Shaping a nanobody to a DUF3037 domain-containing protein

How can a binder hold a surface where greasy patches lie beside charged side chains? This site on a DUF3037 domain-containing protein from Actinomycetes mixes alanines, leucines, a proline and a tryptophan with glutamates and arginines, spread over helices and loops. A nanobody has to cover the nonpolar parts without burying a charge that has no partner.

The target sequence is: MTRDVYEYAVIRVVPKVERGELINAGVLLYCQPRDYLCARVGLDPVRLRALDPHADVDAVCRALEAYELACGERSGPLAGEPLGGRFRWLTAPRSTIVQTGPVHAGLTTDPDTELARLFDKLVRV

The starting nanobody is: QVQLVESGGGLVQPGRSLRLSCAASGYTVSISASAWYRQAPGKQRELVASIFLDVLINYADSVKGRFTISRDNGKNTVYLQMNSLKPEDTAVYYCNVNFGKYWGQGTQVTVSS

Predicted structure:
């Protein structure tokens, strides 16, 4: 089986950007050789409210959902944007409540299995 | 609850301008893509203009140079400035956010003599 290079970033929630406290809430993964871009998100509302008791959980969930939808978008605003370009736009550094962490690289024979593995390792408690 | 309310449509003569507005509630427009679509009678809905992260802006070829999409994040509102209107622009215009997830009910634009 061919091992292909992939890139990933954690999608994280920083409820009060000035404090710098965060929780991991998703993984975004791009594998160019497989023409693969996908995100998986999952918010633990108890952990979010522990960092910010006034957090708008629904708003955070909607912001996380945008990552999954952007990856799968085929006919709308991103139809002309190659998957690599989408990955770069989504992982660009930002000081927002929902943002990605740094981009990392790895090798995999199956990016869909690798995304599930990274989500279990980095997001689930 | 997410609600998108379009306004600014109407009947205008060719060559005139209209500005469409889409006011969002229950959703922050800056977090994802915003778009304007239109649908003329008997035709499929088509993408007119879109904006993602305030930097990635796209237009249908038929409206390039005439229409401008913008967002006012402070008012949580998406705009479509439509200049040099033509009869071919006659359609119901729909606001969409979050890559097809949330839609407004539409506003009619009619361009005729």
């Amino acid at each position: 089986m061919t091992r292909d290079v992939y890139e990933y970033a954690v999608i994280r929630v920083v409820p009060k950007v000035e404090r710098g406290e965060l929780i991991n809430a998703g993984v975004l993964l791009y594998c160019q050789p497989r023409d693969y871009l996908c995100a998986r998100v999952g918010l633990d509302p108890v952990r979010l409210r522990a960092l910010d008791p006034h957090a708008d959980v629904d708003a955070v969930c909607r912001a996380l959902e945008a990552y999954e939808l952007a990856c799968g978008e085929r006919s709308g605003p991103l139809a002309g944007e190659p998957l690599g370009g989408r990955f770069r736009w989504l992982t660009a550094p930002r000081s927002t409540i929902v943002q990605t962490g740094p981009v990392h690289a790895g090798l995999t024979t199956d990016p869909d299995t690798e995304l599930a593995r990274l989500f279990d390792k980095l997001v689930r408690v | 609850q997410v609600q998108l309310v379009e306004s600014g449509g109407g009947l205008v003569q060719p060559g005139r301008s209209l500005r469409l507005s889409c006011a969002a509630s229950g959703y922050t427009v800056s977090i994802s893509a915003s778009a304007w679509y239109r649908q003329a009678p008997g035709k499929q809905r088509e993408l007119v203009a879109s904006i993602f992260l305030d930097v990635l802006i796209n237009y249908a070829d038929s409206v390039k140079g005439r229409f401008t999409i913008s967002r006012d994040n402070g008012k949580n509102t998406v705009y479509l400035q439509m200049n040099s209107l033509k009869p071919e622009d006659t359609a119901v215009y729909y606001c969409n956010v979050n890559f097809g997830k949330y839609w407004g009910q539409g506003t009619q634009v009619t361009v005729s003599s």

Both chains are numbered sequentially, without an antibody numbering scheme. All structures and outcomes here come from computation, with nothing measured at the bench. Each step makes several mutations in the current lead, initially the starting nanobody, so no effect can be pinned on one mutation with certainty.

What happens with S32G in CDR1 and Y102T in CDR3? The modelled interaction gets much weaker. Binder Ser32 only grazes target Ala66, and binder Tyr102 only brushes target Arg62 and Glu65. The variant has no reliable pose, and such light contacts do not explain so large a drop.

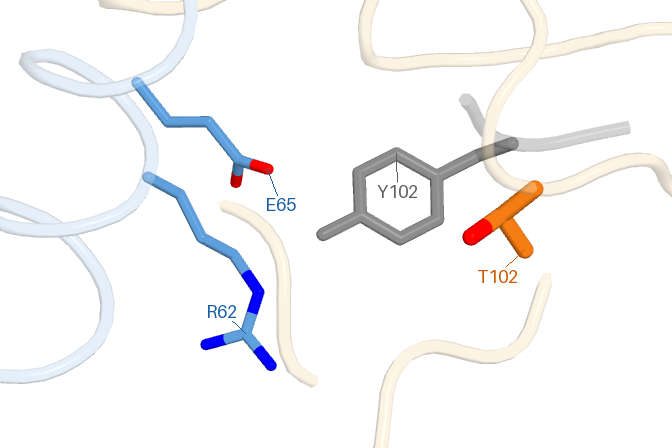
Y102T near target Arg62 and Glu65, with the old side chain gray, the new one orange and target residues blue. These views use one predicted model apiece and draw its polar contacts as dashes; the discussion ignores those that don't recur across predictions.

How do I31V, L53V and N98A, one in each CDR, fare together? They rank far worse. In the current lead, Ile31 rests on target Ala63, Leu53 lies against target Trp89, and Asn98 skims the helix around target Ala66. The variant cannot be placed with confidence, but every replacement is smaller, so lost packing is a plausible cause.

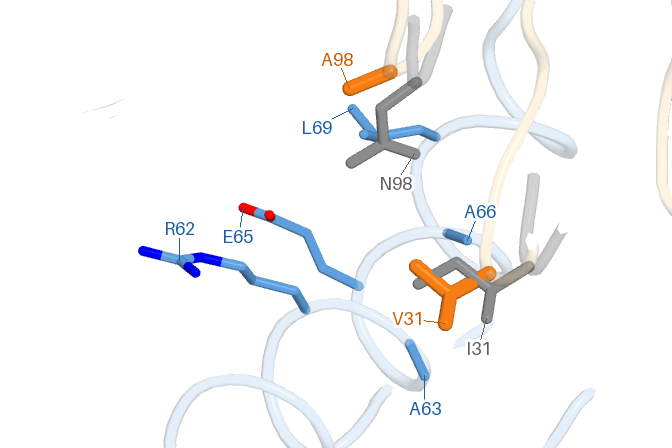
I31V and N98A with target Arg62, Ala63, Glu65, Ala66 and Leu69.

What about V55D in CDR2 with K101R in CDR3? The pair is predicted to be strongly deleterious and leaves the binding mode uncertain. Binder Val55 packs against target Trp89, while Lys101 forms a salt bridge with target Glu65. Arginine keeps the positive charge, so the likelier culprit is aspartate, which is costly to strip of water beside a nonpolar ring.

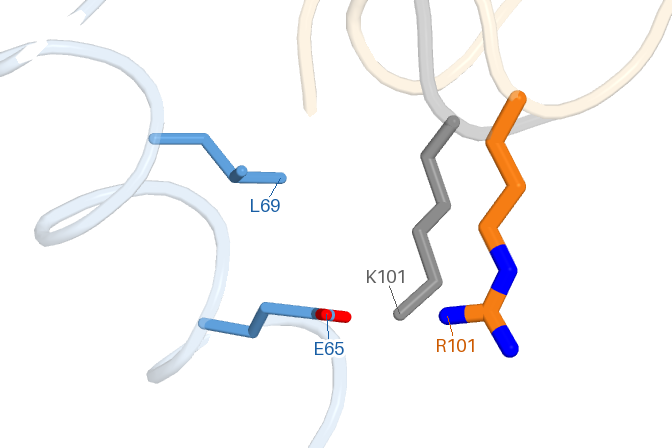
K101R with target Glu65 and Leu69.

Where do I31F and A33H in CDR1, plus F52M in CDR2, take the design? They are expected to reduce affinity sharply. The original side chains meet target Ala63, Pro77 and Leu78, respectively. No trustworthy pose emerges; the new rings may crowd the first two sites, while methionine gives up phenylalanine's flat, rigid face.

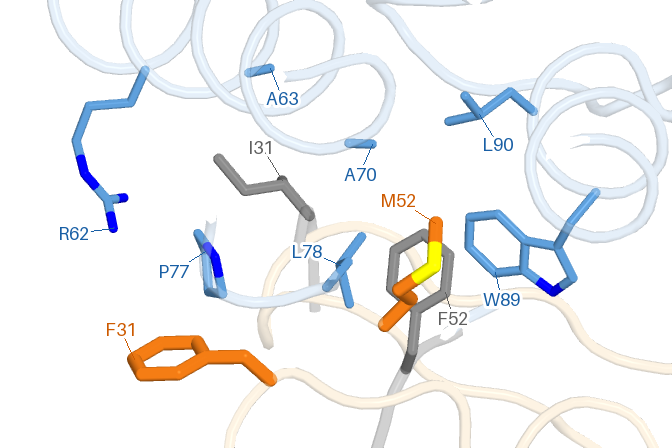
F52M and I31F amid target residues including Ala63, Leu78 and Trp89.

What follows from S50T and N58G in CDR2, with Y102S? The design ranks much worse, with no dependable pose. Binder Ser50 sits against target Pro77, and Asn58 hydrogen-bonds to that proline's backbone. Glycine has no side chain to make the bond and threonine adds a branch nearby, so the hold on this loop may suffer. Serine also removes the ring near target Arg62.

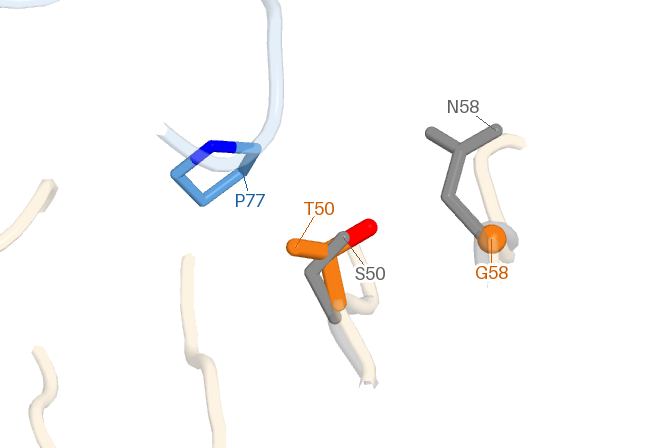
S50T and N58G beside target Pro77, with the variant laid onto the earlier pose.

How does the design respond to V29I in CDR1, N58K and Y102W? The modelled interaction gets stronger, and this variant becomes the current lead. Where Asn58 bonded only to target Pro77, Lys58 hydrogen-bonds to the backbone of Pro77 and Ala79, packs against Pro77 and Glu81, and forms a salt bridge with Glu81. A long, positively charged side chain seems well suited to a loop offering backbone oxygens and an acid.

Binder Trp102 now lies against target Arg62, which tyrosine only brushed, and binder Phe52 gains contact with target Trp89. Binder position 29 has no lasting contact before or after, so positions 58 and 102 are the likelier contributors.

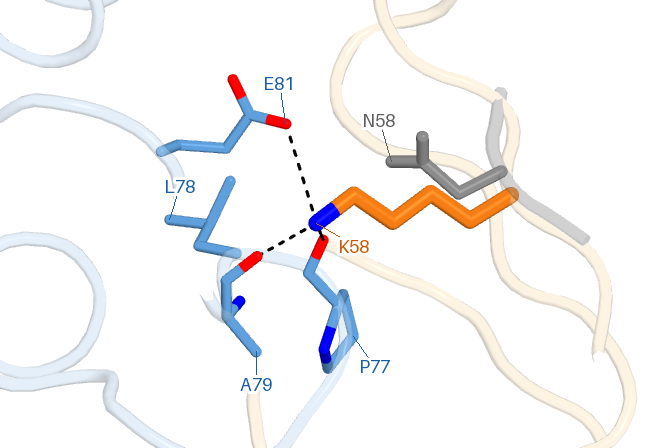
N58K with target Pro77, Leu78, Ala79 and Glu81.

What do G26Y and S32V in CDR1 do alongside S50V? They are predicted to be highly deleterious. The backbone hydrogen bond from binder Gly26 to target Arg62 disappears, Tyr26 finds no stable partner, and Val32 merely grazes target Arg62 and Ala63. Val50 still meets target Pro77, but binder Ala33 loses that proline to Leu47, and binder Phe52 trades target Leu78 for Ala70. The branched side chain at 50 may be disturbing the fit around the loop.

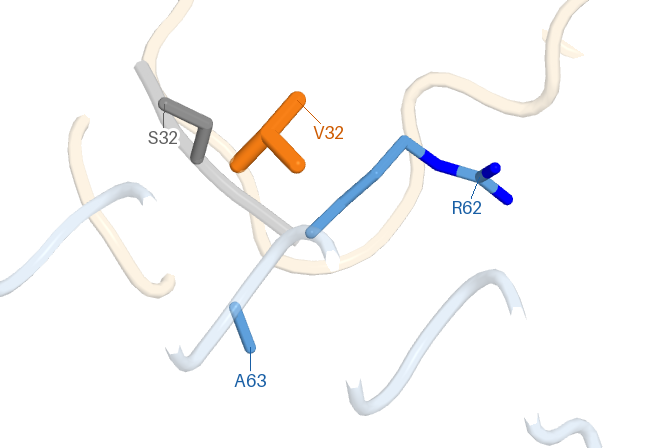
S32V near target Arg62 and Ala63, with the old binder laid onto the new pose.

How do the CDR2 mutations L53Y and V55S turn out? The modelled interaction weakens greatly, and no pose is convincing. In the current lead, Leu53 leans on target Arg94 and Val55 on target Trp89. Tyrosine may be too bulky, and serine, like aspartate earlier, puts a polar group where a nonpolar one covered the tryptophan.

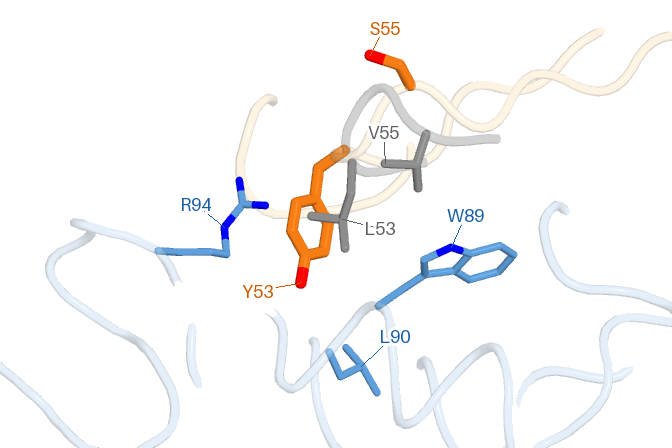
L53Y and V55S with target Trp89, Leu90 and Arg94, the variant laid onto the earlier pose.

What is the effect of S32T and S50L with F99L in CDR3? A large loss of affinity is expected. Binder Phe99 spans target Leu69, Ala70, Glu73, Pro77 and Leu78, linking the helix to the loop. The variant's placement is unresolved, but leucine probably covers less of this area. Leu50 also adds bulk by target Pro77, whereas Thr32 alters only a glancing contact.

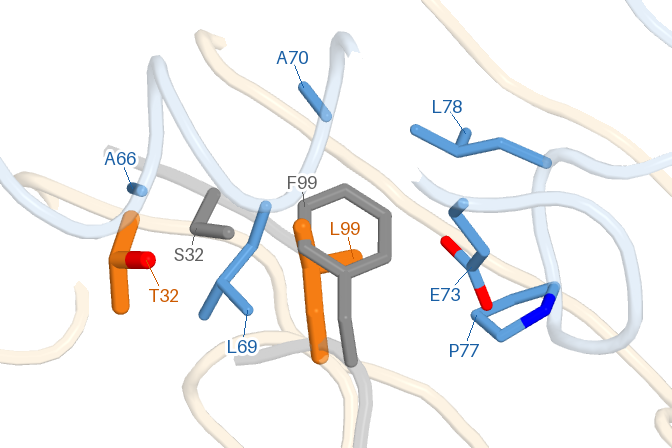
F99L and S32T with target Ala66, Leu69, Ala70, Glu73, Pro77 and Leu78.

And two leucines in CDR1, G26L and S32L? They are predicted to be beneficial, and both pass into the current lead. Serine hardly reached target Ala66, but Leu32 packs against Ala66, Tyr67 and Leu90, apparently filling a nonpolar hollow. Leu26 gives up the backbone bond to target Arg62 and only skims Ala59.

The rest of CDR1 changes partners. Binder Ile29 meets target Ala59, and Ser30 packs on target Val98 and hydrogen-bonds to its backbone, while binder Tyr27 and Ile31 leave target Arg62 and Ala63.

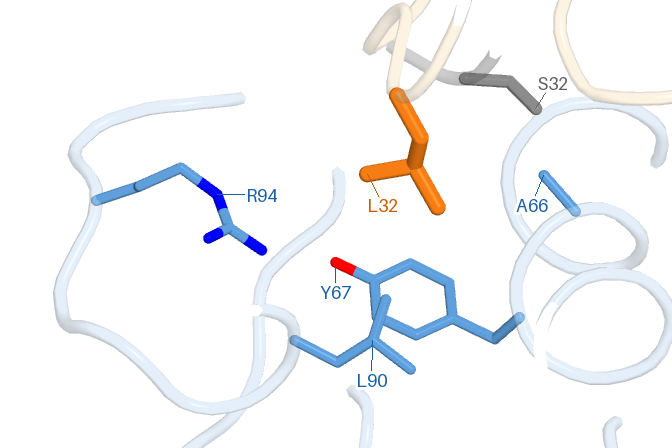
S32L with target Ala66, Tyr67, Leu90 and Arg94.

What comes of S50I with W102K? The variant ranks worse. Ile50 keeps contact with target Pro77, but binder Ala33 and Lys58 lose theirs, and Phe99 lets go of target Glu73. New contacts, including binder Leu47 with Pro77 and Phe52 with target Ala70, echo the rearrangement seen with Val50. Lys102 loses tryptophan's light touch on target Arg62, perhaps because like charges repel.

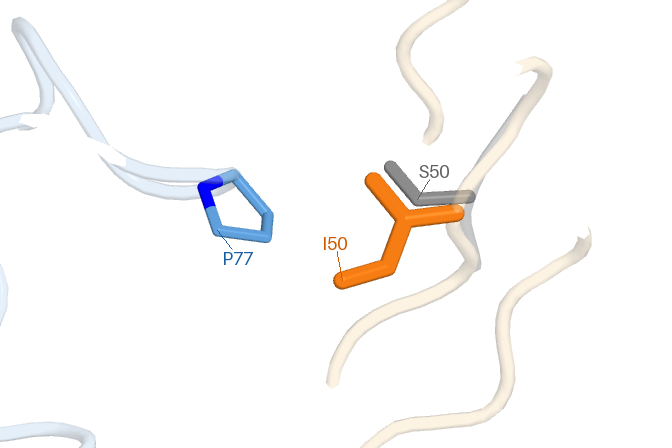
S50I beside target Pro77.

How does S50V fare when paired with K58L? The modelled interaction is far weaker, with no credible pose. Leucine can form neither the lysine's salt bridge to target Glu81 nor its hydrogen bonds to the backbone of Pro77 and Ala79. Valine again enlarges the binder residue facing Pro77, so either mutation could be responsible.

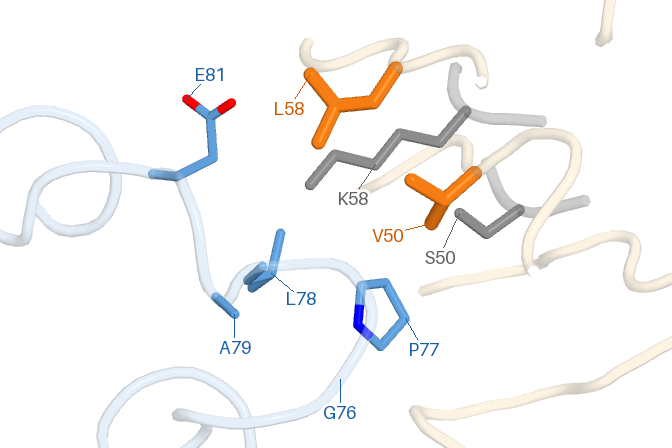
K58L and S50V along the target loop from Gly76 to Glu81.

What happens with S30A in CDR1 and F52R in CDR2? They are expected to reduce affinity severely, and the pose becomes uncertain. Binder Phe52 now lies among target Leu78, Trp89 and Leu90, where arginine would bring a charge into greasy surroundings. Alanine lacks the hydroxyl with which Ser30 probably bonds to the backbone of target Val98.

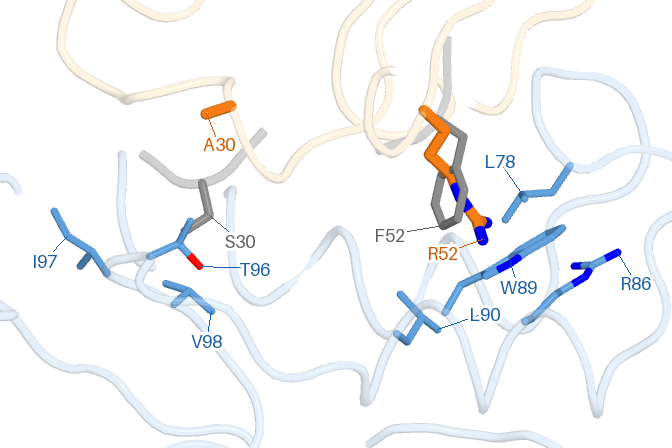
F52R and S30A near target Leu78, Trp89, Leu90 and Val98, with the variant laid onto the earlier pose.

Where do I29L, L32G and F52L leave the design? The combination is predicted to be deleterious, and the binder shifts. Leu29 loses target Ala59, Gly32 vacates the hollow at target Ala66, Tyr67 and Leu90, and Leu52 keeps target Leu78 and Trp89 but exchanges Leu90 for Pro77. Binder Ser30 releases target Val98 as CDR1 returns to its old contacts with Arg62 and Ala63. This suggests that Leu32 helps hold CDR1 in its newer arrangement.

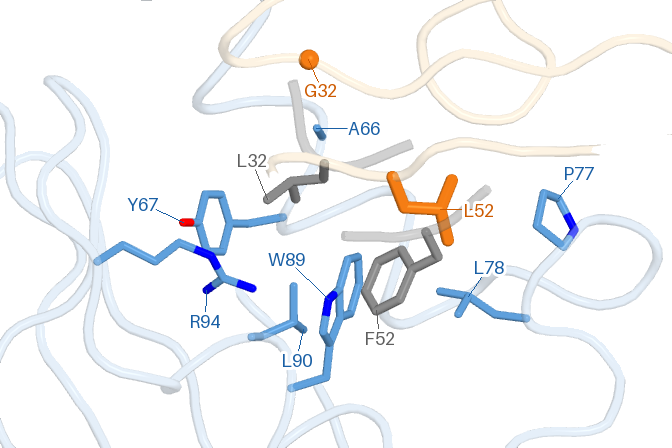
F52L and L32G with target residues including Ala66, Tyr67, Leu78, Trp89 and Leu90.

What about L26G, which restores the original glycine, with L53M? The pair is expected to enhance affinity, and the variant becomes the current lead. Met53 keeps leucine's contacts with target Trp89 and Arg94 and adds Leu90, plausibly because its unbranched chain reaches farther. Gly26 makes no lasting contact, but binder Tyr27 gains target Ala55 and Asp56, and Thr28 gains target Ile97, perhaps because glycine frees the loop. Binder Lys58 stops packing on target Pro77.

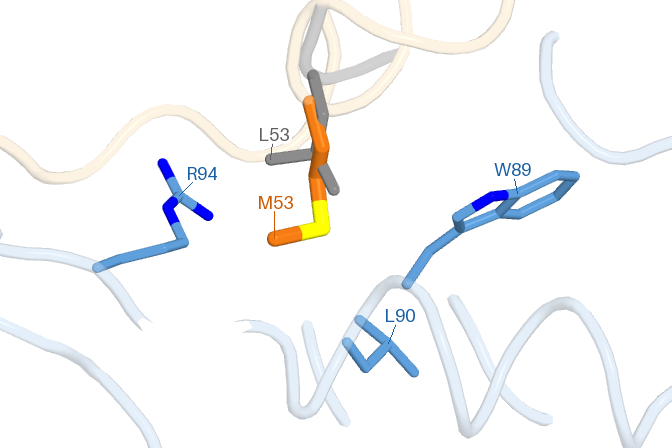
L53M with target Trp89, Leu90 and Arg94.

How do F52L, L56F and K58N, all in CDR2, compare? They rank far worse and yield no reliable pose. Position 52 loses its ring among target Leu78, Trp89 and Leu90, and a bulkier side chain must fit where Leu56 touches target Glu81 and Trp89. Returning to asparagine also forfeits the salt bridge with Glu81.

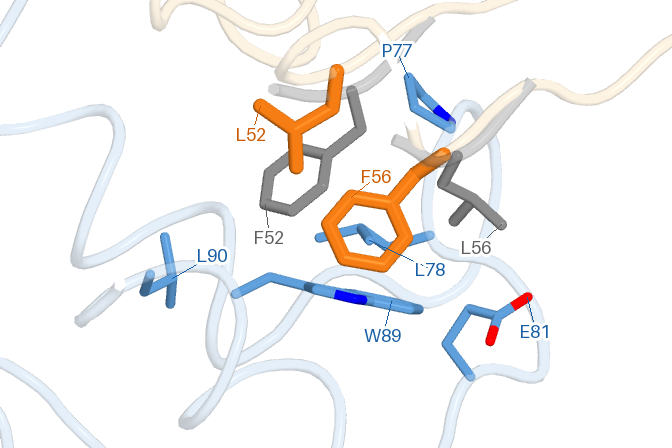
L56F and F52L with target Pro77, Leu78, Glu81, Trp89 and Leu90, the variant laid onto the earlier pose.

What results from Y27D in CDR1 and W102F? The modelled interaction gets much weaker, with the binder's position left in doubt. Tyr27 packs against target Ala55, Asp56, Val60 and Ile97, so aspartate would remove a broad ring and set one acid beside another. Phenylalanine offers target Arg62 a smaller face than tryptophan, probably the milder change.

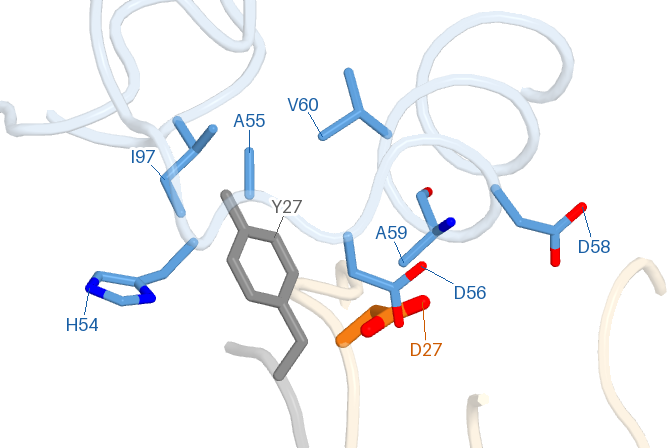
Y27D near target Ala55, Asp56, Val60 and Ile97, with the variant laid onto the earlier pose.

How does L32Y fare with K58R? The pair is predicted to be strongly deleterious, and no pose stands out. Tyrosine may overfill the space that Leu32 occupies against target Ala66 and Tyr67. Arginine retains the charge that pairs with target Glu81, though its broad tip may not reproduce lysine's bond to the backbone of Ala79.

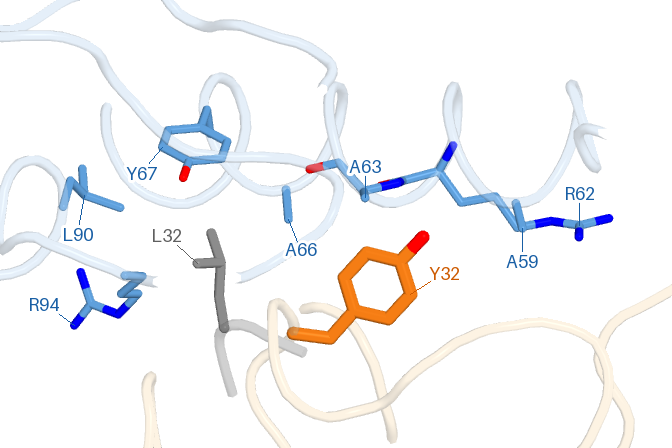
L32Y amid target residues including Ala63, Ala66, Tyr67 and Leu90.

The best design overall is the lead produced by L26G and L53M. It differs from the start by V29I, S32L, L53M, N58K and Y102W, ranks far better, and has a confidently predicted interface.

Its sequence is: QVQLVESGGGLVQPGRSLRLSCAASGYTISILASAWYRQAPGKQRELVASIFMDVLIKYADSVKGRFTISRDNGKNTVYLQMNSLKPEDTAVYYCNVNFGKWWGQGTQVTVSS

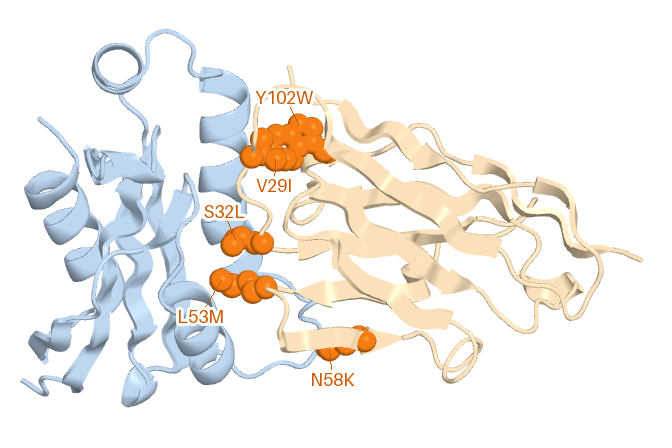
The final complex, with the target pale blue, the binder pale orange and side chains that differ from the start as orange spheres.

What, then, does this target want? The predictions favor a nonpolar core of well-fitted binder side chains: leucine at 32 against target Ala66 and Tyr67, phenylalanine at 99 between the helix and the Pro77 loop, and Phe52, Met53, Val55 and Leu56 around target Trp89. At the edges, they favor lysines at binder positions 58 and 101 to pair with target Glu81 and Glu65, and tryptophan at 102 against target Arg62. In CDR1, Tyr27 covers the patch around target Val60 and Ile97, while Ser30 bonds to the backbone of Ile97 and Val98.

The predictions also favor keeping binder position 50 small, since every larger residue tried there belonged to a variant that ranked worse. With the caution that no mutation was tested alone, they argue against polar or charged groups at 52 and 55, an acid at 27, loss of the rings at 52 and 99, and replacement of Leu32 or Lys58.